A lysine on one helix of the response regulator PleD stood out at this site: the starting nanobody's CDR3 surrounded it with a salt bridge and backbone hydrogen bonds.

Target: MTTKRILIIDDDDGVRDIIQISLEVAAGWEVITACCGTEGLQLAQSEQPDAILLDVMMPDMDGATTFKRLQANPATQQIPTILLTAKAKMSEKQQFIALGVTGVITKPFEAMDLVDQIRTLLRWTN

Starting nanobody: QVQLQESGGGVVGPGGSLRLACAFSGRSLDLYTVAWFRQTPGEERDFVAAIFAFNLKISYGDFVEGRFTITRDNAKNTVNLQMNFLKPEDTADYYCAADDLSSPTLGFNYWGQGTQVTVSS

Computed backbone of the complex, before any changes:
């Protein structure tokens, strides 16, 4: 078992902080944060995280474009990405999966459950 | 403008095979992620298979269990879905859809009209 490194791309300082604390405390994972898509793309390539949590519903961040650029770049296209989204019907989640998203976590999420949700979606063990 | 047209649906017995085709017109498909979905009455659409624009990565829904194969033919500008070992639960309307990688949204912007697959017992 190795320590996991997670990149969070979200322009909401509060959401980033809650996720960072939850993952560090509950799993001992290393968390890398980005406040926007441009920073997220750069950090995904330079830091090579084990997974990305990407907020696509924030009005100040072009999450869709960020995800598509991650997928188009050979250096980052293999990094699994989980979307954080405020709304997701089953049909929308199916389309996200079809576009290469590894999983979806709906907001609001239970911070205490976040590690287990991530492990399930990525098929990670304790 | 991109238009998608499905063909190849029909009625088969259990264990039979069908080959669906999704024909693109208006643009070359090589810049699009193309996916097949299916829908039964009263249910939401289920993801069946996808082939990605740049890296040709292929993905399948869990229920496929190795029975279906998606392929891309750039020369004919089609995406095909070979369906083998069909079961009654595969009965549905099958849709192809495409996402332009330059689109600012996460979702499929172009959809065909669908083709019916019926697996009769």
């Amino acid at each position: 078992m190795t320590t996991k490194r997670i990149l969070i791309i979200d322009d909401d300082d509060g959401v980033r902080d809650i996720i960072q604390i939850s993952l560090e405390v509950a799993a001992g994972w290393e968390v890398i944060t980005a406040c926007c898509g441009t920073e997220g793309l750069q950090l995904a390539q330079s830091e090579q995280p084990d997974a990305i949590l990407l907020d696509v519903m924030m009005p100040d961040m072009d999450g869709a474009t960020t995800f598509k650029r991650l997928q188009a770049n050979p250096a980052t296209q293999q990094i699994p990405t989980i979307l954080l989204t405020a709304k997701a019907k089953m049909s929308e989640k199916q389309q996200f999966i079809a576009l290469g998203v590894t999983g979806v976590i709906t907001k609001p999420f239970e911070a205490m459950d976040l590690v287990d949700q991530i492990r399930t979606l990525l098929r990670w063990t304790n | 403008q991109v238009q998608l047209q499905e063909s190849g649906g029909g009625v088969v017995g259990p264990g039979g095979s069908l080959r669906l085709a999704c024909a693109f017109s208006g643009r070359s498909l090589d810049l699009y992620t193309v996916a097949w979905f299916r829908q039964t009455p009263g249910e939401e659409r289920d993801f069946v298979a996808a082939i990605f624009a740049f890296n040709l990565k292929i993905s399948y829904g869990d229920f496929v269990e190795g029975r279906f194969t998606i392929t891309r033919d750039n020369a004919k500008n089609t995406v095909n879905l070979q369906m083998n070992f069909l079961k009654p639960e595969d009965t549905a309307d099958y849709y192809c859809a495409a996402d332009d990688l330059s689109s600012p949204t996460l979702g499929f912007n172009y959809w065909g009209q669908g083709t019916q697959v019926t697996v009769s017992s």

All structures and binding effects here came from computation, and none is an experimental finding. Numbering is sequential along each chain, not an antibody scheme.

That lysine was target Lys68. Nearby, the nanobody's framework and loops covered a helical patch around target Gln95, Ala98 and Leu99. Each step changed the reference, the best nanobody so far.

## Step 1: F52N/F54L

In CDR2, Phe52 lay against target Ala98, Leu99 and Gly100, and Phe54 against Ala72. Predicted affinity rose, and this became the reference. Asn52 hydrogen-bonded to target Gln71 and the Leu99 backbone, while Leu54 reached Lys68, Gln71 and Ala72. Binder Asn55 also bonded to target Gln71, and binder Asp62 formed a salt bridge with target Arg123. Smaller side chains probably let CDR2 settle around the glutamine, though neither change was tested alone.

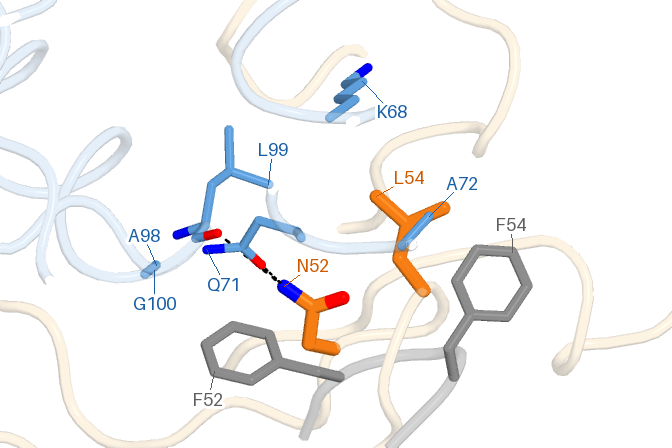
F52N/F54L near target Lys68, Gln71, Ala72 and Leu99, with old side chains gray, new ones orange and target residues blue. These views use one predicted model apiece and draw its polar contacts as dashes; the text follows the consensus of the predictions, so the two can differ.

## Step 2: N55R/L106F

Asn55 bonded to target Gln71's side chain and backbone, and CDR3's Leu106 sat against target Ala64, Phe96 and Leu99. The modelled interface deteriorated sharply. Arg55 moved to target Ala72 and Pro74, while Phe106 reached Val56, Phe67 and Leu83 but left Leu99. Binder Asn52 and Leu54 also lost contacts, so disruption of CDR2 may have outweighed the ring's extra reach.

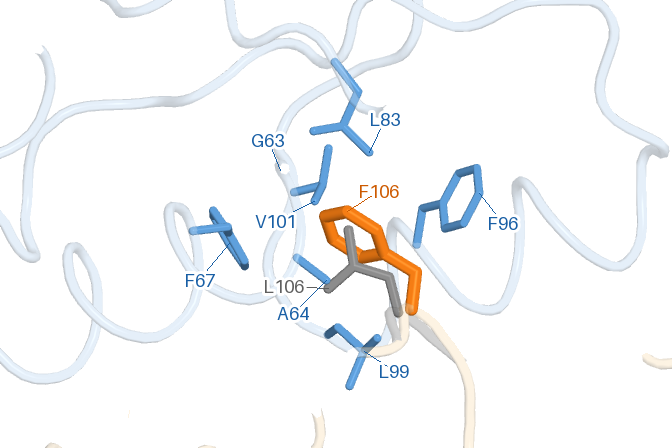
L106F among target Ala64, Phe67, Leu83, Phe96 and Leu99.

## Step 3: T33W/N52L

CDR1's Thr33 touched target Leu99, and Asn52 bonded to Gln71 and the Leu99 backbone. The pair was predicted to be very damaging. Trp33 reached target Lys68 and Gln71, but Leu52, unable to form side-chain hydrogen bonds, only grazed the surface. The bulky indole may also have crowded its neighbours.

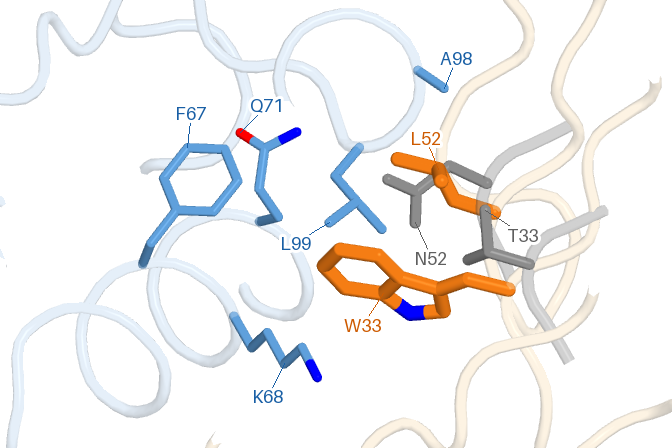
T33W/N52L beside target Lys68, Gln71, Ala98 and Leu99.

## Step 4: N55I/P104F

Asn55 held target Gln71, whereas CDR3's Pro104 only skimmed target Asp62 and Ala64. Predicted affinity fell steeply. Ile55 rested against target Gln77, Phe104 made little contact, and binder Leu54 lost target Lys68 and Gln71. Removing the amide probably loosened CDR2, though losing proline's rigidity could have contributed.

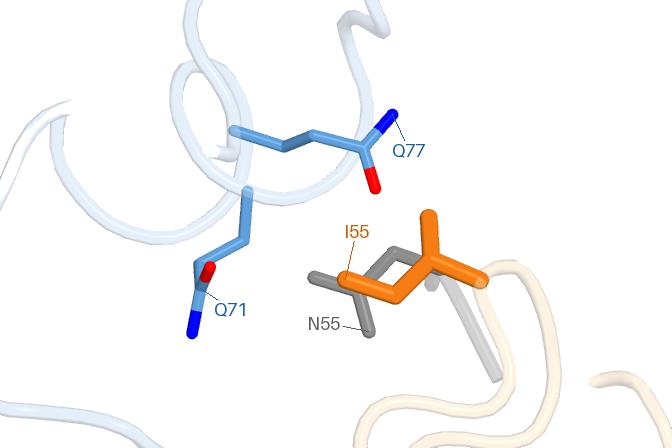
N55I with target Gln71 and Gln77.

## Step 5: L54I/S59R

Leu54 covered target Lys68, Gln71 and Ala72, and CDR2's Ser59 brushed Ala98. The changes were predicted to be tolerated, leaving the reference in place. Ile54 kept leucine's partners, and Arg59 bonded to the target backbone at Ile97, Gly100 and Val101. Binder Asn55 lost a bond to target Gln71, perhaps offsetting those additions.

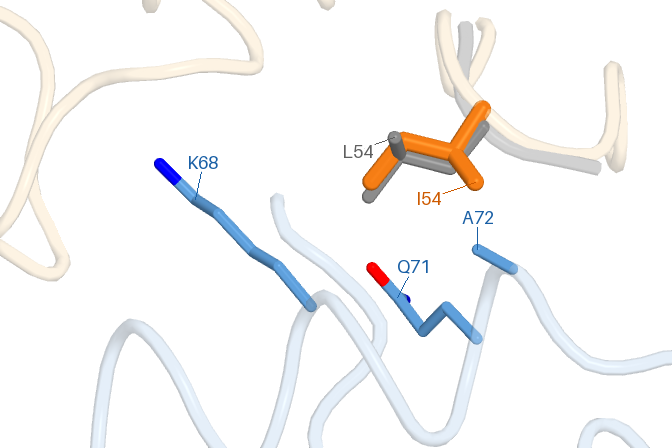
L54I against target Lys68, Gln71 and Ala72.

## Step 6: L54Y/L106I

Leu54 spanned target Lys68, Gln71 and Ala72, while Leu106 met Ala64, Phe96 and Leu99. This combination was predicted to weaken binding. Tyr54 lost target Lys68, and Ile106 traded Leu99 for Phe67 and Leu83. Binder Asn52's bond to target Leu99 and binder Asp62's salt bridge also disappeared, suggesting that the new shapes shifted the fit.

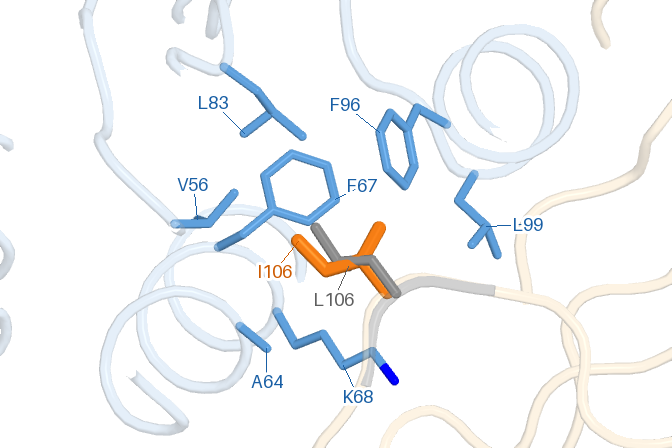
L106I among target Ala64, Phe67, Leu83, Phe96 and Leu99.

## Step 7: L54N/G107E

Leu54 lay along the target's Lys68 helix, and CDR3's Gly107 hardly reached target Gln95 and Leu99. The modelled interface deteriorated. Asn54 found no lasting partner, Glu107 added little, and binder Asn55 lost a bond to target Gln71. A short polar group was probably a poor substitute for leucine's nonpolar surface.

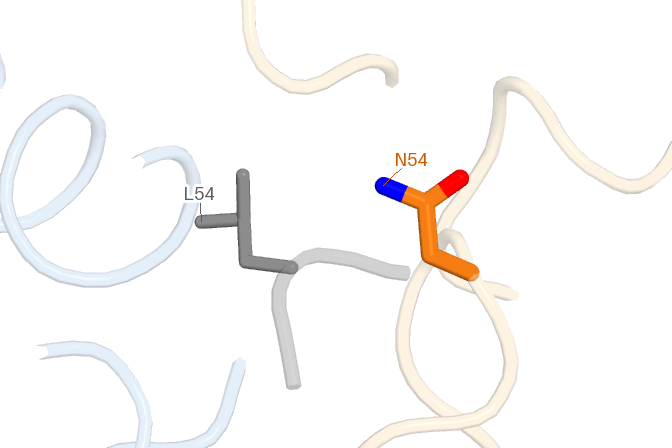
L54N, with the old binder overlaid on the new pose and no target residue close enough to draw.

## Step 8: L106I/F108V

Leu106 occupied the target's hydrophobic patch by Phe96. CDR3's Phe108 covered target Gln95, Ala98 and Leu99, with its backbone bonded to Gln95. Predicted affinity dropped heavily. The nanobody could not be placed reliably, so its contacts were unknown. Ile106 had allowed a defined complex in step 6, making the lost ring the likelier cause.

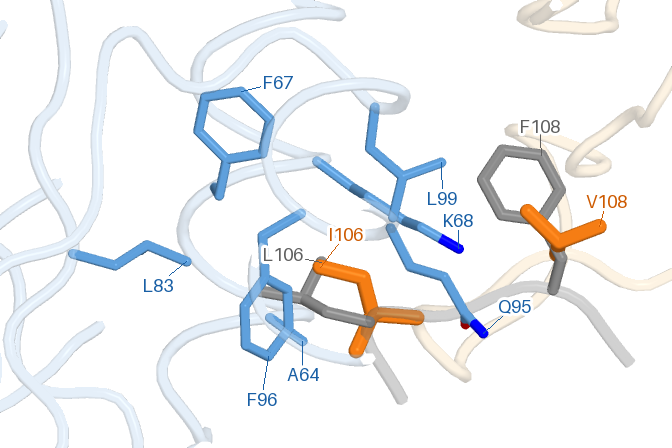
L106I/F108V near target Phe67, Gln95, Phe96 and Leu99.

## Step 9: G107M/F108S

Gly107 sat at the fringe of target Gln95 and Leu99, which Phe108 contacted fully. These changes were predicted to weaken binding severely. Again no dependable binding arrangement emerged. Serine probably could not replace the ring's broad surface, although methionine may have contributed.

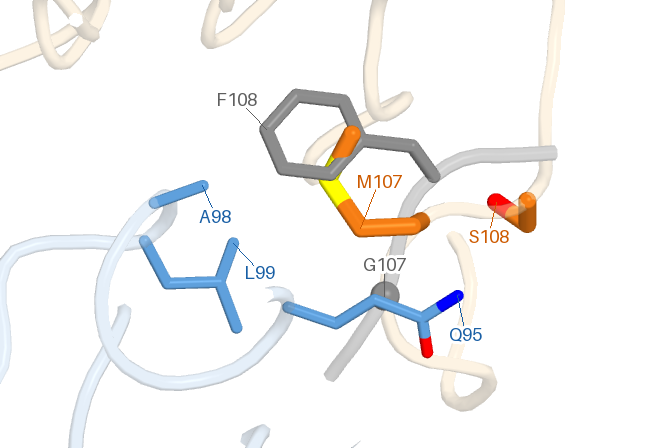
G107M/F108S near target Gln95, Ala98 and Leu99.

## Step 10: L54F/S103F

Leu54 touched target Lys68, Gln71 and Ala72, and the backbone of CDR3's Ser103 bonded to Lys68. Predicted affinity fell. Phe103 preserved that bond, but Phe54 kept only target Ala72, and binder Asn52 lost its bond to target Leu99. The restored ring may have suited CDR2 less well than leucine.

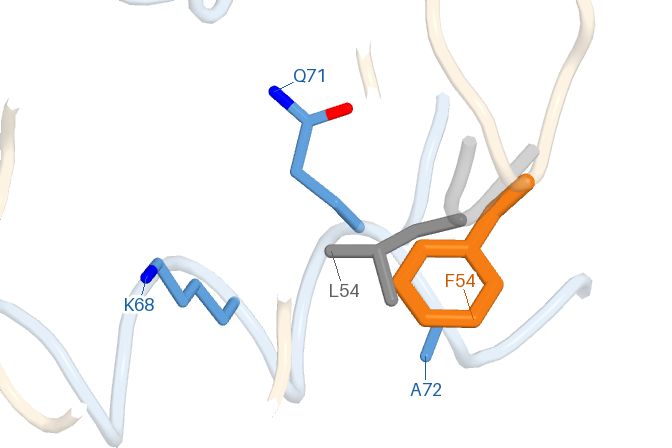
L54F beside target Lys68, Gln71 and Ala72.

## Step 11: L56G/L101V

CDR2's Leu56 had no stable target partner, and CDR3's Leu101 just grazed target Lys68. The pair was predicted to be advantageous and joined F52N/F54L in the reference. Neither new residue added contacts, although binder Asp100's backbone now bonded to target Lys68. Direct contacts explained little; trimming these side chains may have eased the loop conformations.

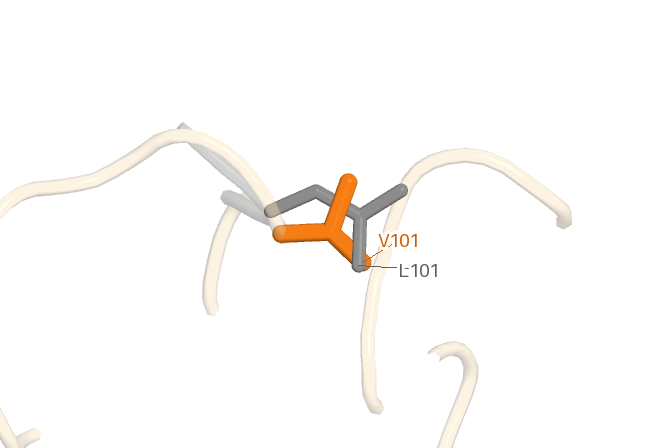
L101V, with no target residue near enough to draw.

## Step 12: N52M/G107L

Asn52 bridged target Gln71 and the Leu99 backbone, while Gly107 made only glancing contact. The modelled interface deteriorated badly. Leu107 reached target Glu92 and Gln95, but Met52 merely rested against Leu99, and binder Leu54 lost all its partners. As in step 3, removing the amide probably unseated CDR2.

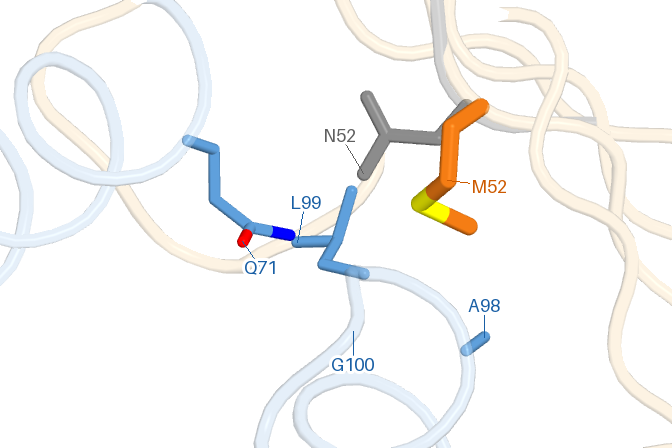
N52M near target Gln71, Ala98, Leu99 and Gly100.

## Step 13: L54F/F108N

Leu54 met target Lys68, Gln71 and Ala72, and Phe108 met Gln95, Ala98 and Leu99. A large fall in predicted affinity followed. This time Phe54 kept leucine's partners, whereas Asn108 scarcely reached the target and lost the backbone bond to Gln95. That pointed mainly to the missing ring at 108.

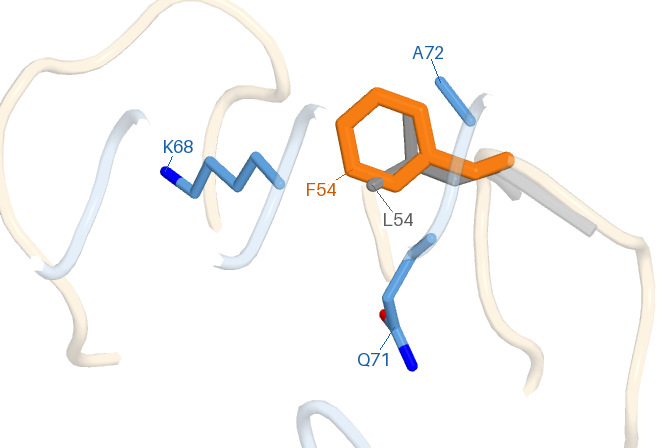
L54F against target Lys68, Gln71 and Ala72.

## Step 14: S103A/F108Y

Ser103 bonded through its backbone to target Lys68, and Phe108 lay across Gln95, Ala98 and Leu99. The changes were predicted to weaken binding. Both new residues kept those interactions, and Tyr108 added a bond to the target Ala98 backbone. Binder Asn55 lost its bond to the target Gln71 backbone, but the contacts offered no clear explanation.

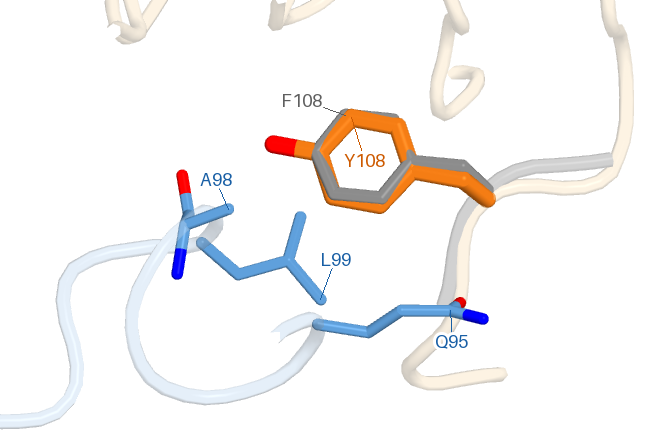
F108Y against target Gln95, Ala98 and Leu99.

## Step 15: S103Y/G107N

Ser103's backbone held target Lys68, and Gly107 skimmed Gln95 and Leu99. Predicted affinity was essentially unchanged, so the reference stayed. Tyr103 kept the bond and Asn107 remained peripheral, consistent with position 103 working through its main chain.

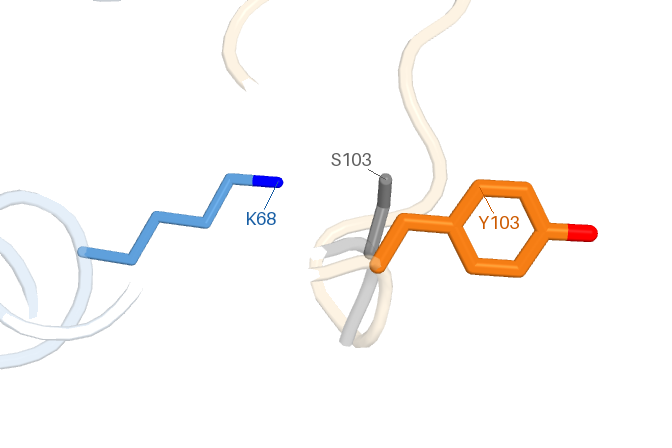
S103Y beside target Lys68.

## Step 16: N55G/T105S

Asn55 bonded to target Gln71 and touched Gln77, while the backbone of CDR3's Thr105 bonded to Lys68. The pair was predicted to be highly damaging. Ser105 retained its bond, but Gly55 had no lasting contact, and binder Asn52 lost its bonds to target Gln71 and Leu99. The two asparagines probably supported each other.

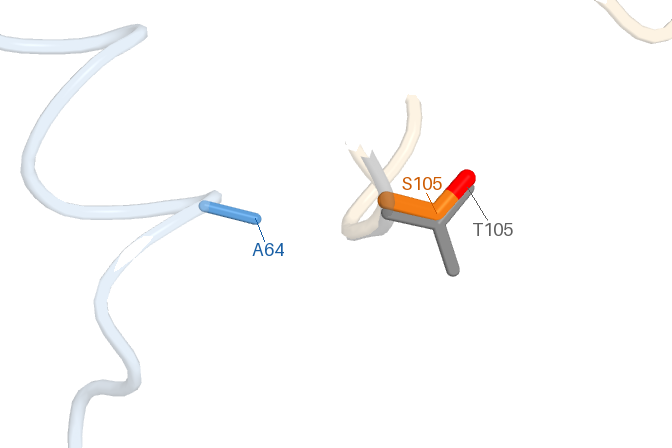
T105S near target Ala64.

## What this target wants

The best design came from step 11 and carried F52N/F54L/L56G/L101V. Its interface was confidently modelled, and it was predicted to bind far better than the start.

Final nanobody: QVQLQESGGGVVGPGGSLRLACAFSGRSLDLYTVAWFRQTPGEERDFVAAINALNGKISYGDFVEGRFTITRDNAKNTVNLQMNFLKPEDTADYYCAADDVSSPTLGFNYWGQGTQVTVSS

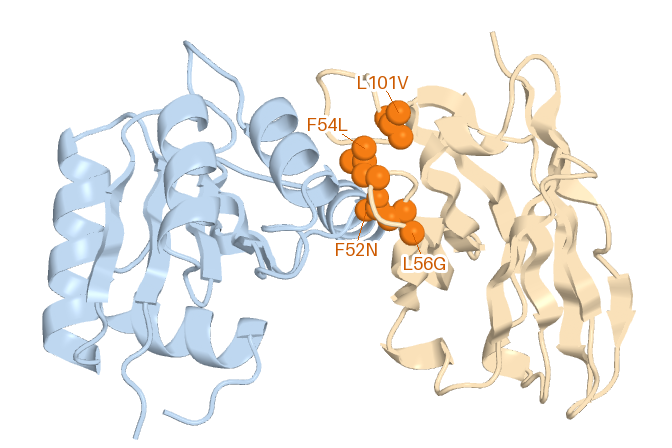
The final complex, with the target pale blue, the binder pale orange and side chains that differ from the start as orange spheres.

Since changes came in pairs, individual preferences remained inferences. In CDR2, the predictions favored Asn52 and Asn55 bonding to target Gln71, with leucine or isoleucine at 54 covering Lys68, Gln71 and Ala72. In CDR3, they favored Leu106 by target Phe96 and Phe108 across Gln95, Ala98 and Leu99.

Target Lys68 was held by binder Asp99 and the backbone at 100, 103 and 105. Framework Phe37, Phe47 and Trp111 covered the target's Gln94 to Ala98 stretch, and binder Asp62 paired with target Arg123, though these framework residues were never varied. Smaller residues at binder 56 and 101 were favored together.

The predictions argued against replacing either CDR2 asparagine, putting an aromatic or short polar residue at 54, and above all removing the ring at 108. Extra contacts from bulkier side chains brought no predicted gain.